Client: The target is an ArsR family bacterial regulatory protein from Pseudomonadota: MSEKTTHPSVEEIELSAVLAALVDAKRRYIVQEFLKLEKGTERHCSAFNLNLSKATTSHHFRKLREAGLISQTDLGNRSVATLRYDDIEQRFPGLLALIANEDNDGVTS

The starting nanobody is: QVQLQESGGGLVQPGGSLRLSCAASGSISSFEGMGWYRQPPGKQREWVATILRKGYLHYADSVKGRFAISRDNAKNTVYLQMNDLKPEDTAVYYCNAVDKGVLSWGQGTQVTVSS

Structure prediction before any mutation:
Amino acid sequence: MSEKTTHPSVEEIELSAVLAALVDAKRRYIVQEFLKLEKGTERHCSAFNLNLSKATTSHHFRKLREAGLISQTDLGNRSVATLRYDDIEQRFPGLLALIANEDNDGVTS
Amino acid sequence: QVQLQESGGGLVQPGGSLRLSCAASGSISSFEGMGWYRQPPGKQREWVATILRKGYLHYADSVKGRFAISRDNAKNTVYLQMNDLKPEDTAVYYCNAVDKGVLSWGQGTQVTVSS
């Protein structure tokens, strides 16, 4: 299996990288949608109805992955993601609660 | 700032149950979220469970299916029902809350699972 999809370890997750990833409202919306699901639920990027090109959607998921907010798994014919809930709550208690309660009017139309 | 006080800890045998309570000084119905963390002896604090204002529940893998977080808004209290306890659940358990963007922690309650 390829090792090219990399994720920071929990100790490598940095606040500055997490905040940079979360500046974008579409990425906060993606996290909010994961927070509605049972922890560990996998989703393909198309399940989020972002009204974006495939390339732009892939870019957003890559930014979330590189910051340590999601874990992506390559299944050969598709890629699925899950929220790294344990790691983010371990490193930054309460951050996900703030994101979950943000009003994201107009992120999807 | 919200004050939080945990209670319900104690000594229990493996396979047993305990219910932890966390009483808050403010109205928990408005909090962005509340949760439980634990610190096992000699280890870092680790996340256990969260209840979000909208009612979504999340659990660490190590406790899923055995622990249940709940809240009683009328009593301003969040609970952690712990079933099928194992020695590795031994820790000081801390409640936390986010209210108006401010994170507050309780003082902790000891849970010891030993035969």
């Amino acid at each position: 299996m390829s090792e090219k999809t990399t994720h920071p370890s929990v100790e490598e997750i940095e606040l500055s990288a997490v905040l940079a990833a979360l500046v974008d409202a579409k990425r906060r919306y993606i996290v909010q949608e994961f927070l509605k699901l049972e922890k560990g639920t996998e989703r393909h990027c198309s399940a989020f109805n972002l009204n974006l090109s495939k390339a732009t959607t892939s870019h957003h998921f890559r930014k979330l992955r590189e910051a340590g907010l999601i874990s992506q798994t390559d299944l050969g014919n598709r890629s699925v993601a899950t929220l790294r809930y344990d790691d983010i709550e371990q490193r930054f208690p309460g951050l996900l609660a703030l994101i979950a309660n943000e009003d994201n009017d107009g992120v999807t139309s | 700032q919200v004050q939080l006080q945990e209670s319900g800890g104690g000594l229990v045998q493996p396979g047993g149950s305990l219910r932890l309570s966390c009483a808050a000084s403010g109205s928990i119905s408005s909090f962005e979220g509340m949760g439980w963390y634990r610190q096992p002896p000699g280890k870092q604090r680790e996340w256990v469970a969260t209840i979000l204002r909208k009612g979504y529940l999340h659990y660490a893998d190590s406790v899923k299916g055995r622990f249940a977080i709940s809240r009683d808004n009328a009593k301003n209290t969040v609970y952690l029902q712990m079933n099928d306890l194992k020695p590795e659940d031994t820790a000081v358990y801390y409640c936390n809350a986010v209210d108006k963007g401010v994170l507050s922690w309780g003082q902790g309650t000891q849970v010891t699972v030993s035969s």

Where do they meet?

Consultant: Mainly on target helices, at L35, K36, Y85, D86, E89, Q90, A97, L98, A100 and N101, with loop residues L37, E38, K39, P93 and G94. Numbering is sequential along each chain, not by an antibody scheme. However plausible, these structures and binding effects are computed, not measured. Every mutation is in the nanobody, and each round is compared with the parent, the best design so far.

Client: What does E32L + L103A do?

Consultant: E32, in CDR1, lies against target A97, L98 and N101, with a backbone hydrogen bond to the last. L103, in CDR3, rests on target P93. The pair ranks far worse. No reliable pose emerges, and neither mutation can be singled out.

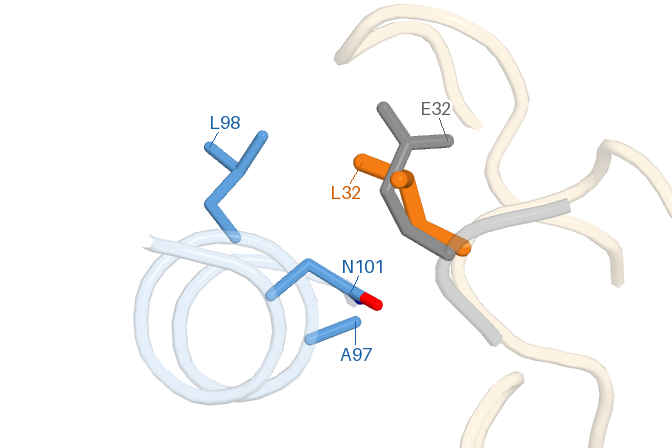
E32L near target A97, L98 and N101, with the old side chain gray, the new orange and target residues blue. The close-ups each come from a single predicted structure, whose polar contacts are dashed; the description keeps to bonds found in a majority of the models.

Client: And G33S?

Consultant: G33, in CDR1, grazes target A97. The ranking is essentially unchanged. Serine also just brushes it, while binder L52 gains target L35 and binder V98 loses target G94 and L98, changes that may cancel.

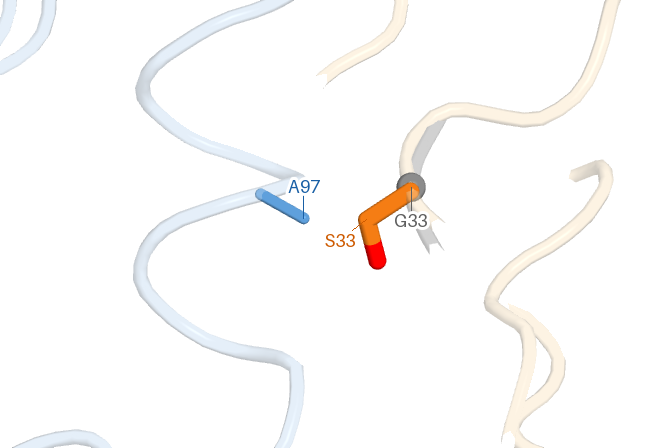
G33S beside target A97.

Client: What about Y56S + L103W?

Consultant: Y56, in CDR2, leans on target K36, and L103 on target P93. This is predicted to impair binding severely. The placement becomes uncertain; losing one ring or adding the other could be responsible.

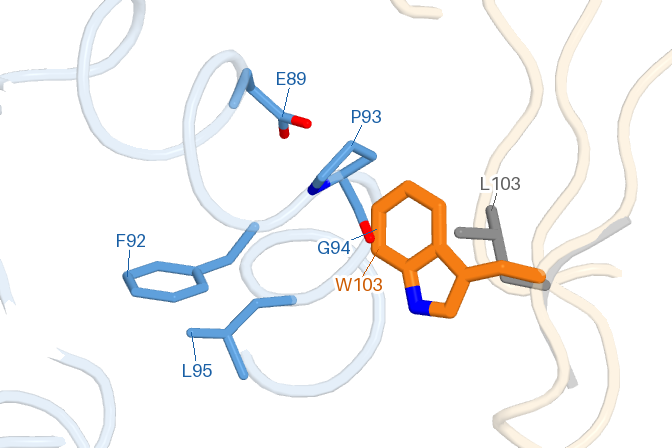
L103W laid onto the parent's pose, near target E89 and F92 to L95.

Client: Y56W + G101N?

Consultant: Y56 contacts target K36, while G101, in CDR3, hardly reaches target L98. The variant ranks worse. Tryptophan adds target L35 and A100, and the asparagine meets target L98, so the contacts don't explain the decline.

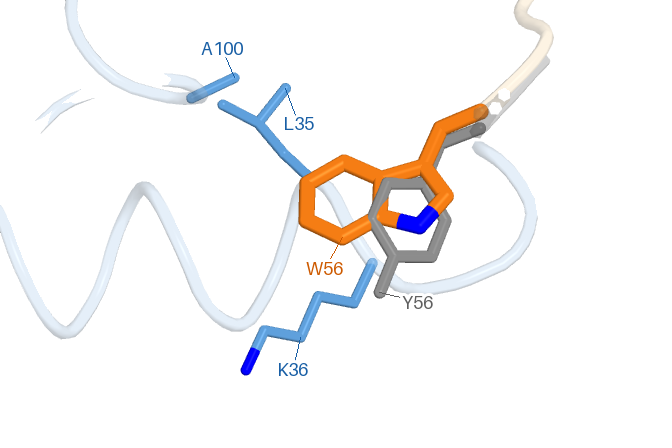
Y56W with target L35, K36 and A100.

Client: How does H58Y fare?

Consultant: H58, in CDR2, hydrogen-bonds to the backbone of target L35 and L37 and nestles against L35, K39 and Y85. The modelled interface improves, making this the parent. Tyrosine keeps the packing and the L35 bond but drops the L37 bond, and binder W47 loses target K39. The larger ring may fill the space better.

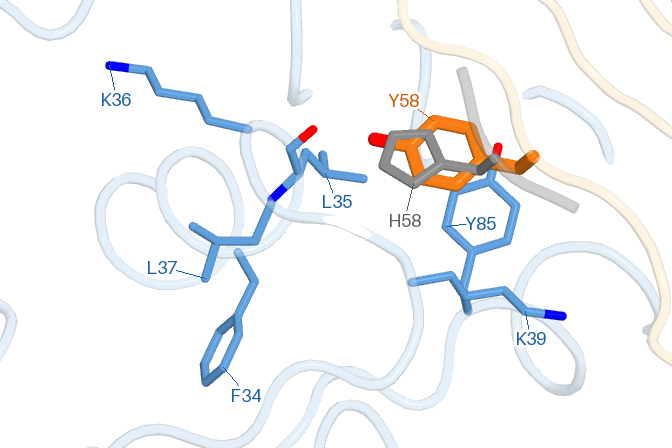
H58Y among target F34 to L37, K39 and Y85.

Client: And L103I?

Consultant: L103 sits on target P93. A weaker binder is expected. Isoleucine scarcely reaches the proline, and framework Y37 loses its bond to the backbone of target E89. Branching nearer the main chain probably spoils the fit.

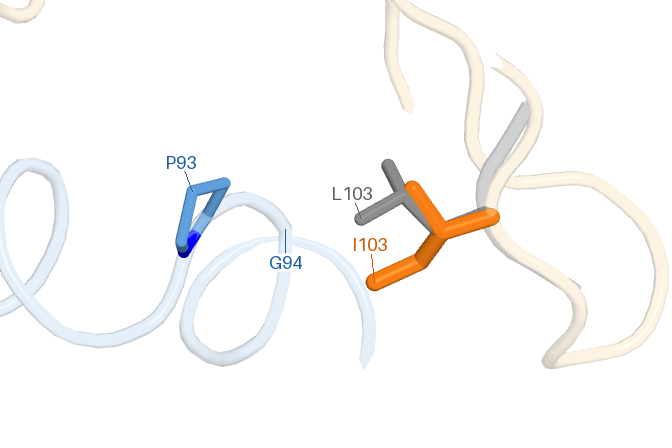
L103I beside target P93 and G94.

Client: What happens with L52Y + L103F?

Consultant: L52, in CDR2, touches target A97, and L103 touches target P93. The modelled interface deteriorates sharply. Yet the tyrosine adds target L35, L96, A100 and a hydrogen bond to E89, while phenylalanine adds target G94. The extra bulk may fit poorly at either position.

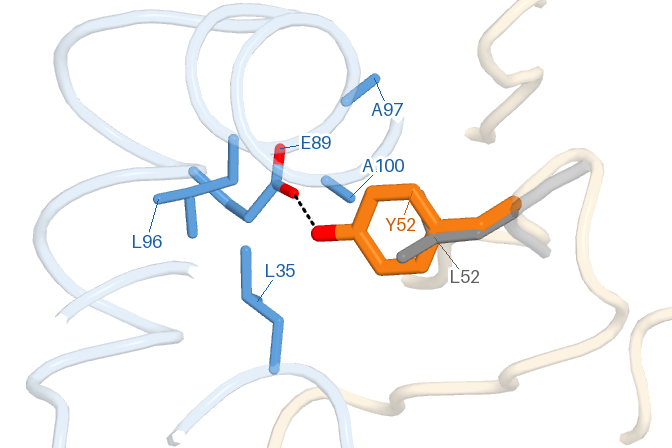
L52Y with target L35, E89, L96, A97 and A100.

Client: E32L + R53L?

Consultant: E32 meets target A97, L98 and N101; R53, in CDR2, lies along that asparagine and hydrogen-bonds to it. The result ranks far worse, without a dependable pose. Two greasy side chains may suit this polar spot badly, though their effects can't be separated.

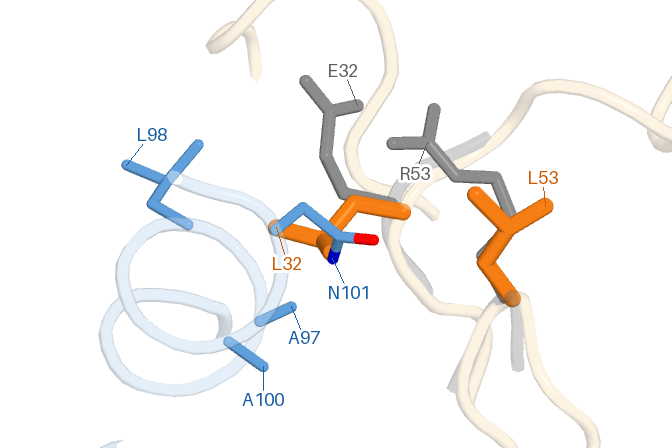
E32L + R53L laid onto the parent's pose, near target A97, L98, A100 and N101.

Client: What about K54Q?

Consultant: K54, in CDR2, has no lasting contact with the target. Predicted binding stays about level, so the parent stands. Glutamine hydrogen-bonds to target N101 and the A100 backbone, but such bonds may merely replace those to water.

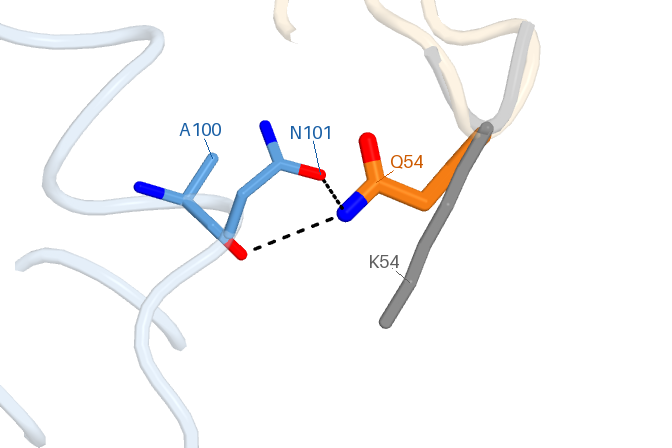
K54Q with target A100 and N101.

Client: And L103F alone?

Consultant: L103 rests on target P93. The variant is expected to be a much weaker binder. The ring covers target P93 and G94, but binder Y37 loses its bond to the target E89 backbone, as with isoleucine. Leucine's shape seems to help keep its neighbour seated.

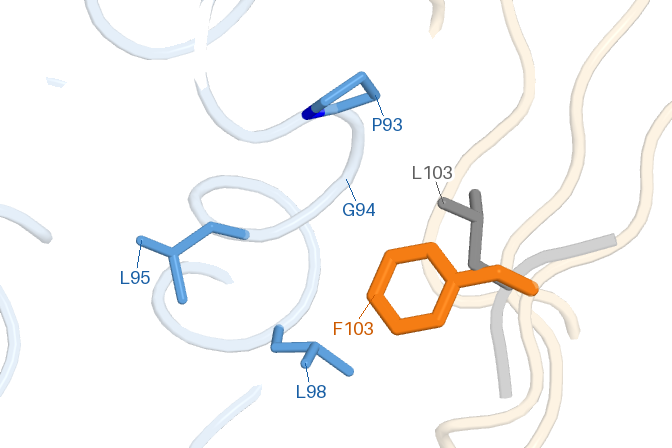
L103F near target P93, G94, L95 and L98.

Client: How about Y58N + G101R?

Consultant: Y58 bonds to the backbone of target L35 and contacts L35, K39 and Y85; G101 skims target L98. The pair ranks better and becomes the parent. Asparagine bonds to the target K39 backbone, still touching K39 and Y85, and arginine lies on target L98. Binder W47 regains target K39, binder Y37 settles against target E89, and binder T50 hydrogen-bonds to that glutamate. This suggests closer seating, but neither mutation alone can claim it.

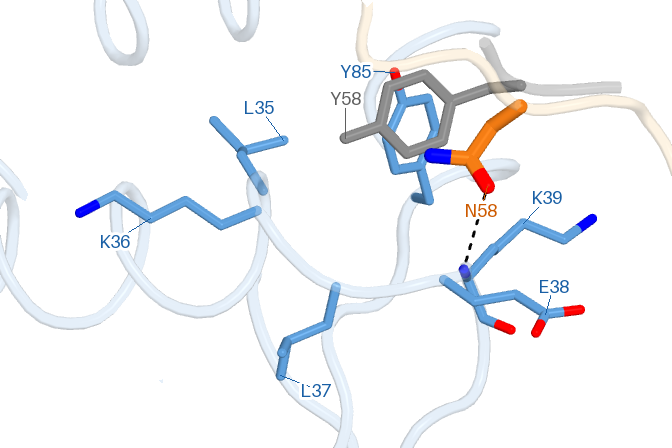
Y58N among target L35 to K39 and Y85.

Client: What does E32W do?

Consultant: E32 now contacts target A97 and N101, keeping its backbone bond. The mutation is predicted to impair binding greatly. Tryptophan retains that bond but trades target A97 for L98, which binder R101 loses. The ring may displace the arginine.

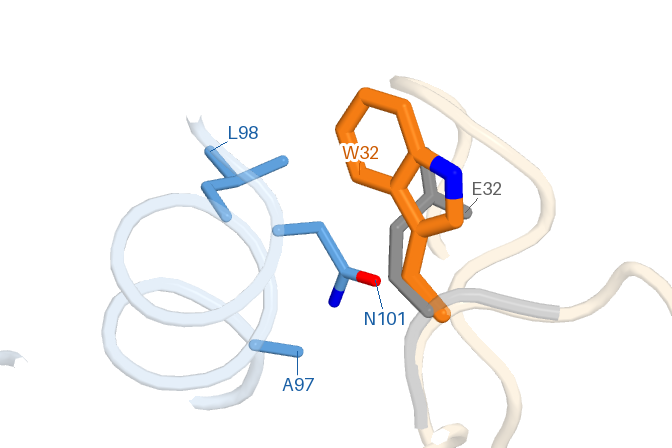
E32W with target A97, L98 and N101.

Client: R101L + L103T?

Consultant: Binder R101 lies on target L98, and L103 on target P93. The ranking falls steeply. The new leucine keeps target L98, but threonine only grazes the proline, and binder Y37 packs less against target E89. That echoes isoleucine, though either mutation could contribute.

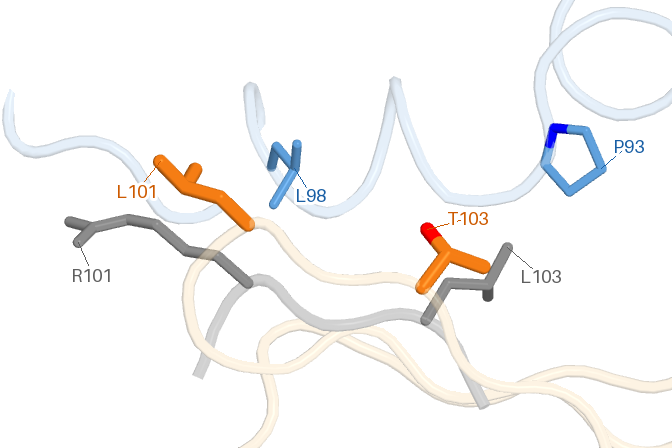
R101L + L103T with target P93 and L98.

Client: And N58V?

Consultant: N58 touches target K39 and Y85 and bonds to the K39 backbone. The modelled interface deteriorates badly. Valine keeps the packing, but its side chain cannot hydrogen-bond, and binder T50's bond to target E89 goes too. A polar anchor here probably steadies the surrounding contacts.

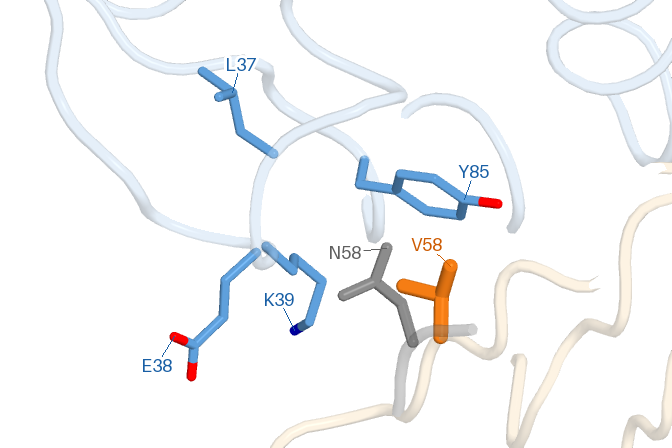
N58V near target L37, E38, K39 and Y85.

Client: What about L52Y alone?

Consultant: L52 contacts target A97. The variant ranks worse. Tyrosine again reaches target L35, L96, A100 and E89, but binder W47 loses target K39 and binder N58 loses its bond there. The ring may lever that side away.

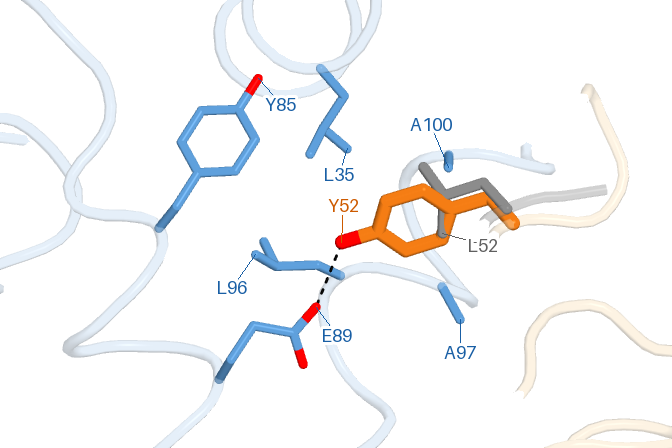
L52Y with target L35, Y85, E89, L96, A97 and A100.

Client: T50M + R101L?

Consultant: T50, in CDR2, hydrogen-bonds to target E89, and binder R101 rests on target L98. A far weaker binder is expected, with no trustworthy pose. Methionine lacks threonine's hydroxyl, but removing the arginine could also matter.

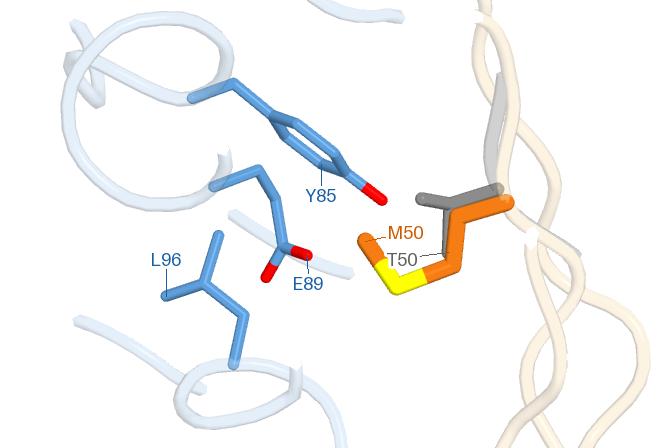
T50M near target Y85, E89 and L96.

Client: How does R53K + K54Q fare?

Consultant: R53 touches and hydrogen-bonds to target N101, while K54 has no stable partner. Together they are predicted to improve binding and are carried forward. K53 keeps the packing without the bond, Q54 bonds to target N101 and the A100 backbone, and binder W47 loses target K39. K54Q alone was neutral on an earlier parent, so the slimmer lysine may help, perhaps by leaving glutamine room.

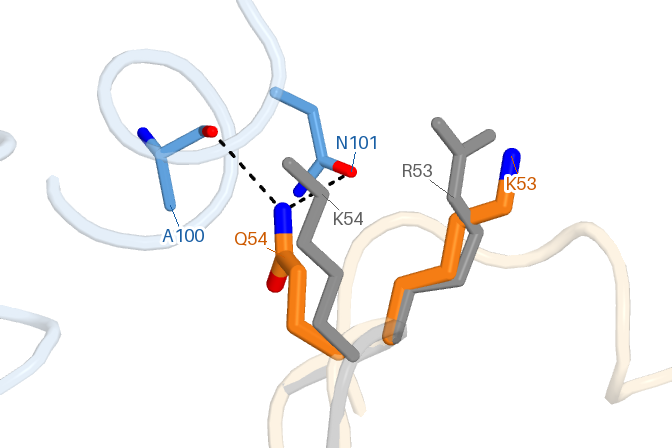
R53K + K54Q with target A100 and N101.

Client: And N96D + R101W?

Consultant: Binder N96, in CDR3, brushes target P93, and binder R101 lies on target L98. This ranks far worse, and the pose is unresolved. A new charge beside the proline or the bulky ring might be the cause.

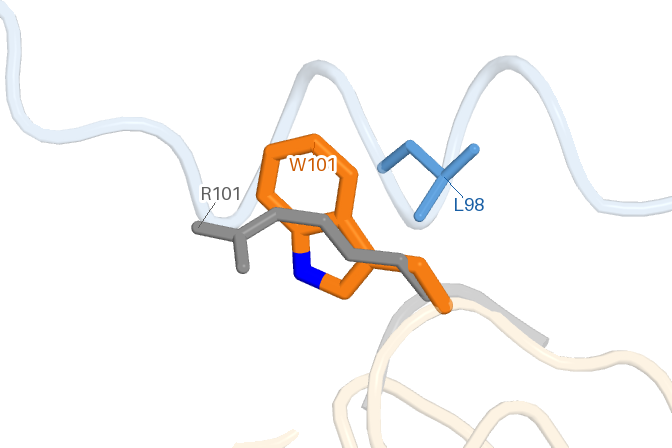
R101W beside target L98.

Client: What about N58E?

Consultant: N58 bonds to the target K39 backbone and contacts K39 and Y85. Predicted binding suffers heavily, and no convincing pose remains. Despite the nearby lysine, glutamate may be unwelcome: it cannot donate a hydrogen bond, and target E38 and D86 share its charge.

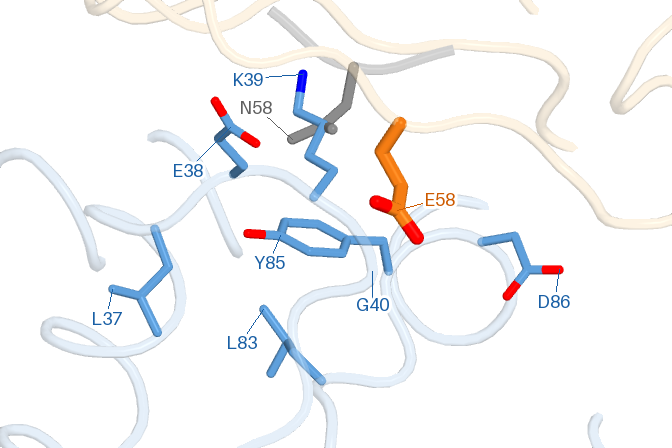
N58E near target L37 to G40, L83, Y85 and D86.

Client: Which design comes out best?

Consultant: The one carrying R53K + K54Q + H58N + G101R. It ranks far better than the start, and its interface is confidently predicted: QVQLQESGGGLVQPGGSLRLSCAASGSISSFEGMGWYRQPPGKQREWVATILKQGYLNYADSVKGRFAISRDNAKNTVYLQMNDLKPEDTAVYYCNAVDKRVLSWGQGTQVTVSS

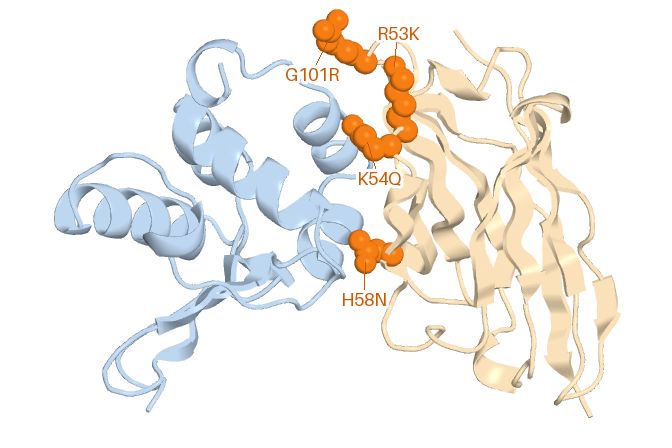
The final complex, target pale blue and binder pale orange, with side chains that differ from the start as orange spheres.

Client: So what does this target want?

Consultant: The modelled interface relies on framework as well as loops. Binder Y37, R45, W47 and W105 cover the target from Y85 to P93, while binder D61 and K64 form salt bridges with target K39 and E38. These were never varied.

The predictions favor an uncharged hydrogen-bonding side chain at binder position 58, with T50 bonding to target E89. They favor leucine at 103 against target P93 and at 52 against target A97. Around target N101, they favor polar residues: binder E32, K53 and Q54. Arginine at binder position 101, over target L98, belongs to the best design, though it was never tested alone.

They argue against valine or glutamate at 58, isoleucine or phenylalanine at 103, tyrosine at 52 and tryptophan at 32. Larger rings often add contacts here yet rank worse, so preserving the existing fit appears to matter more than covering extra surface.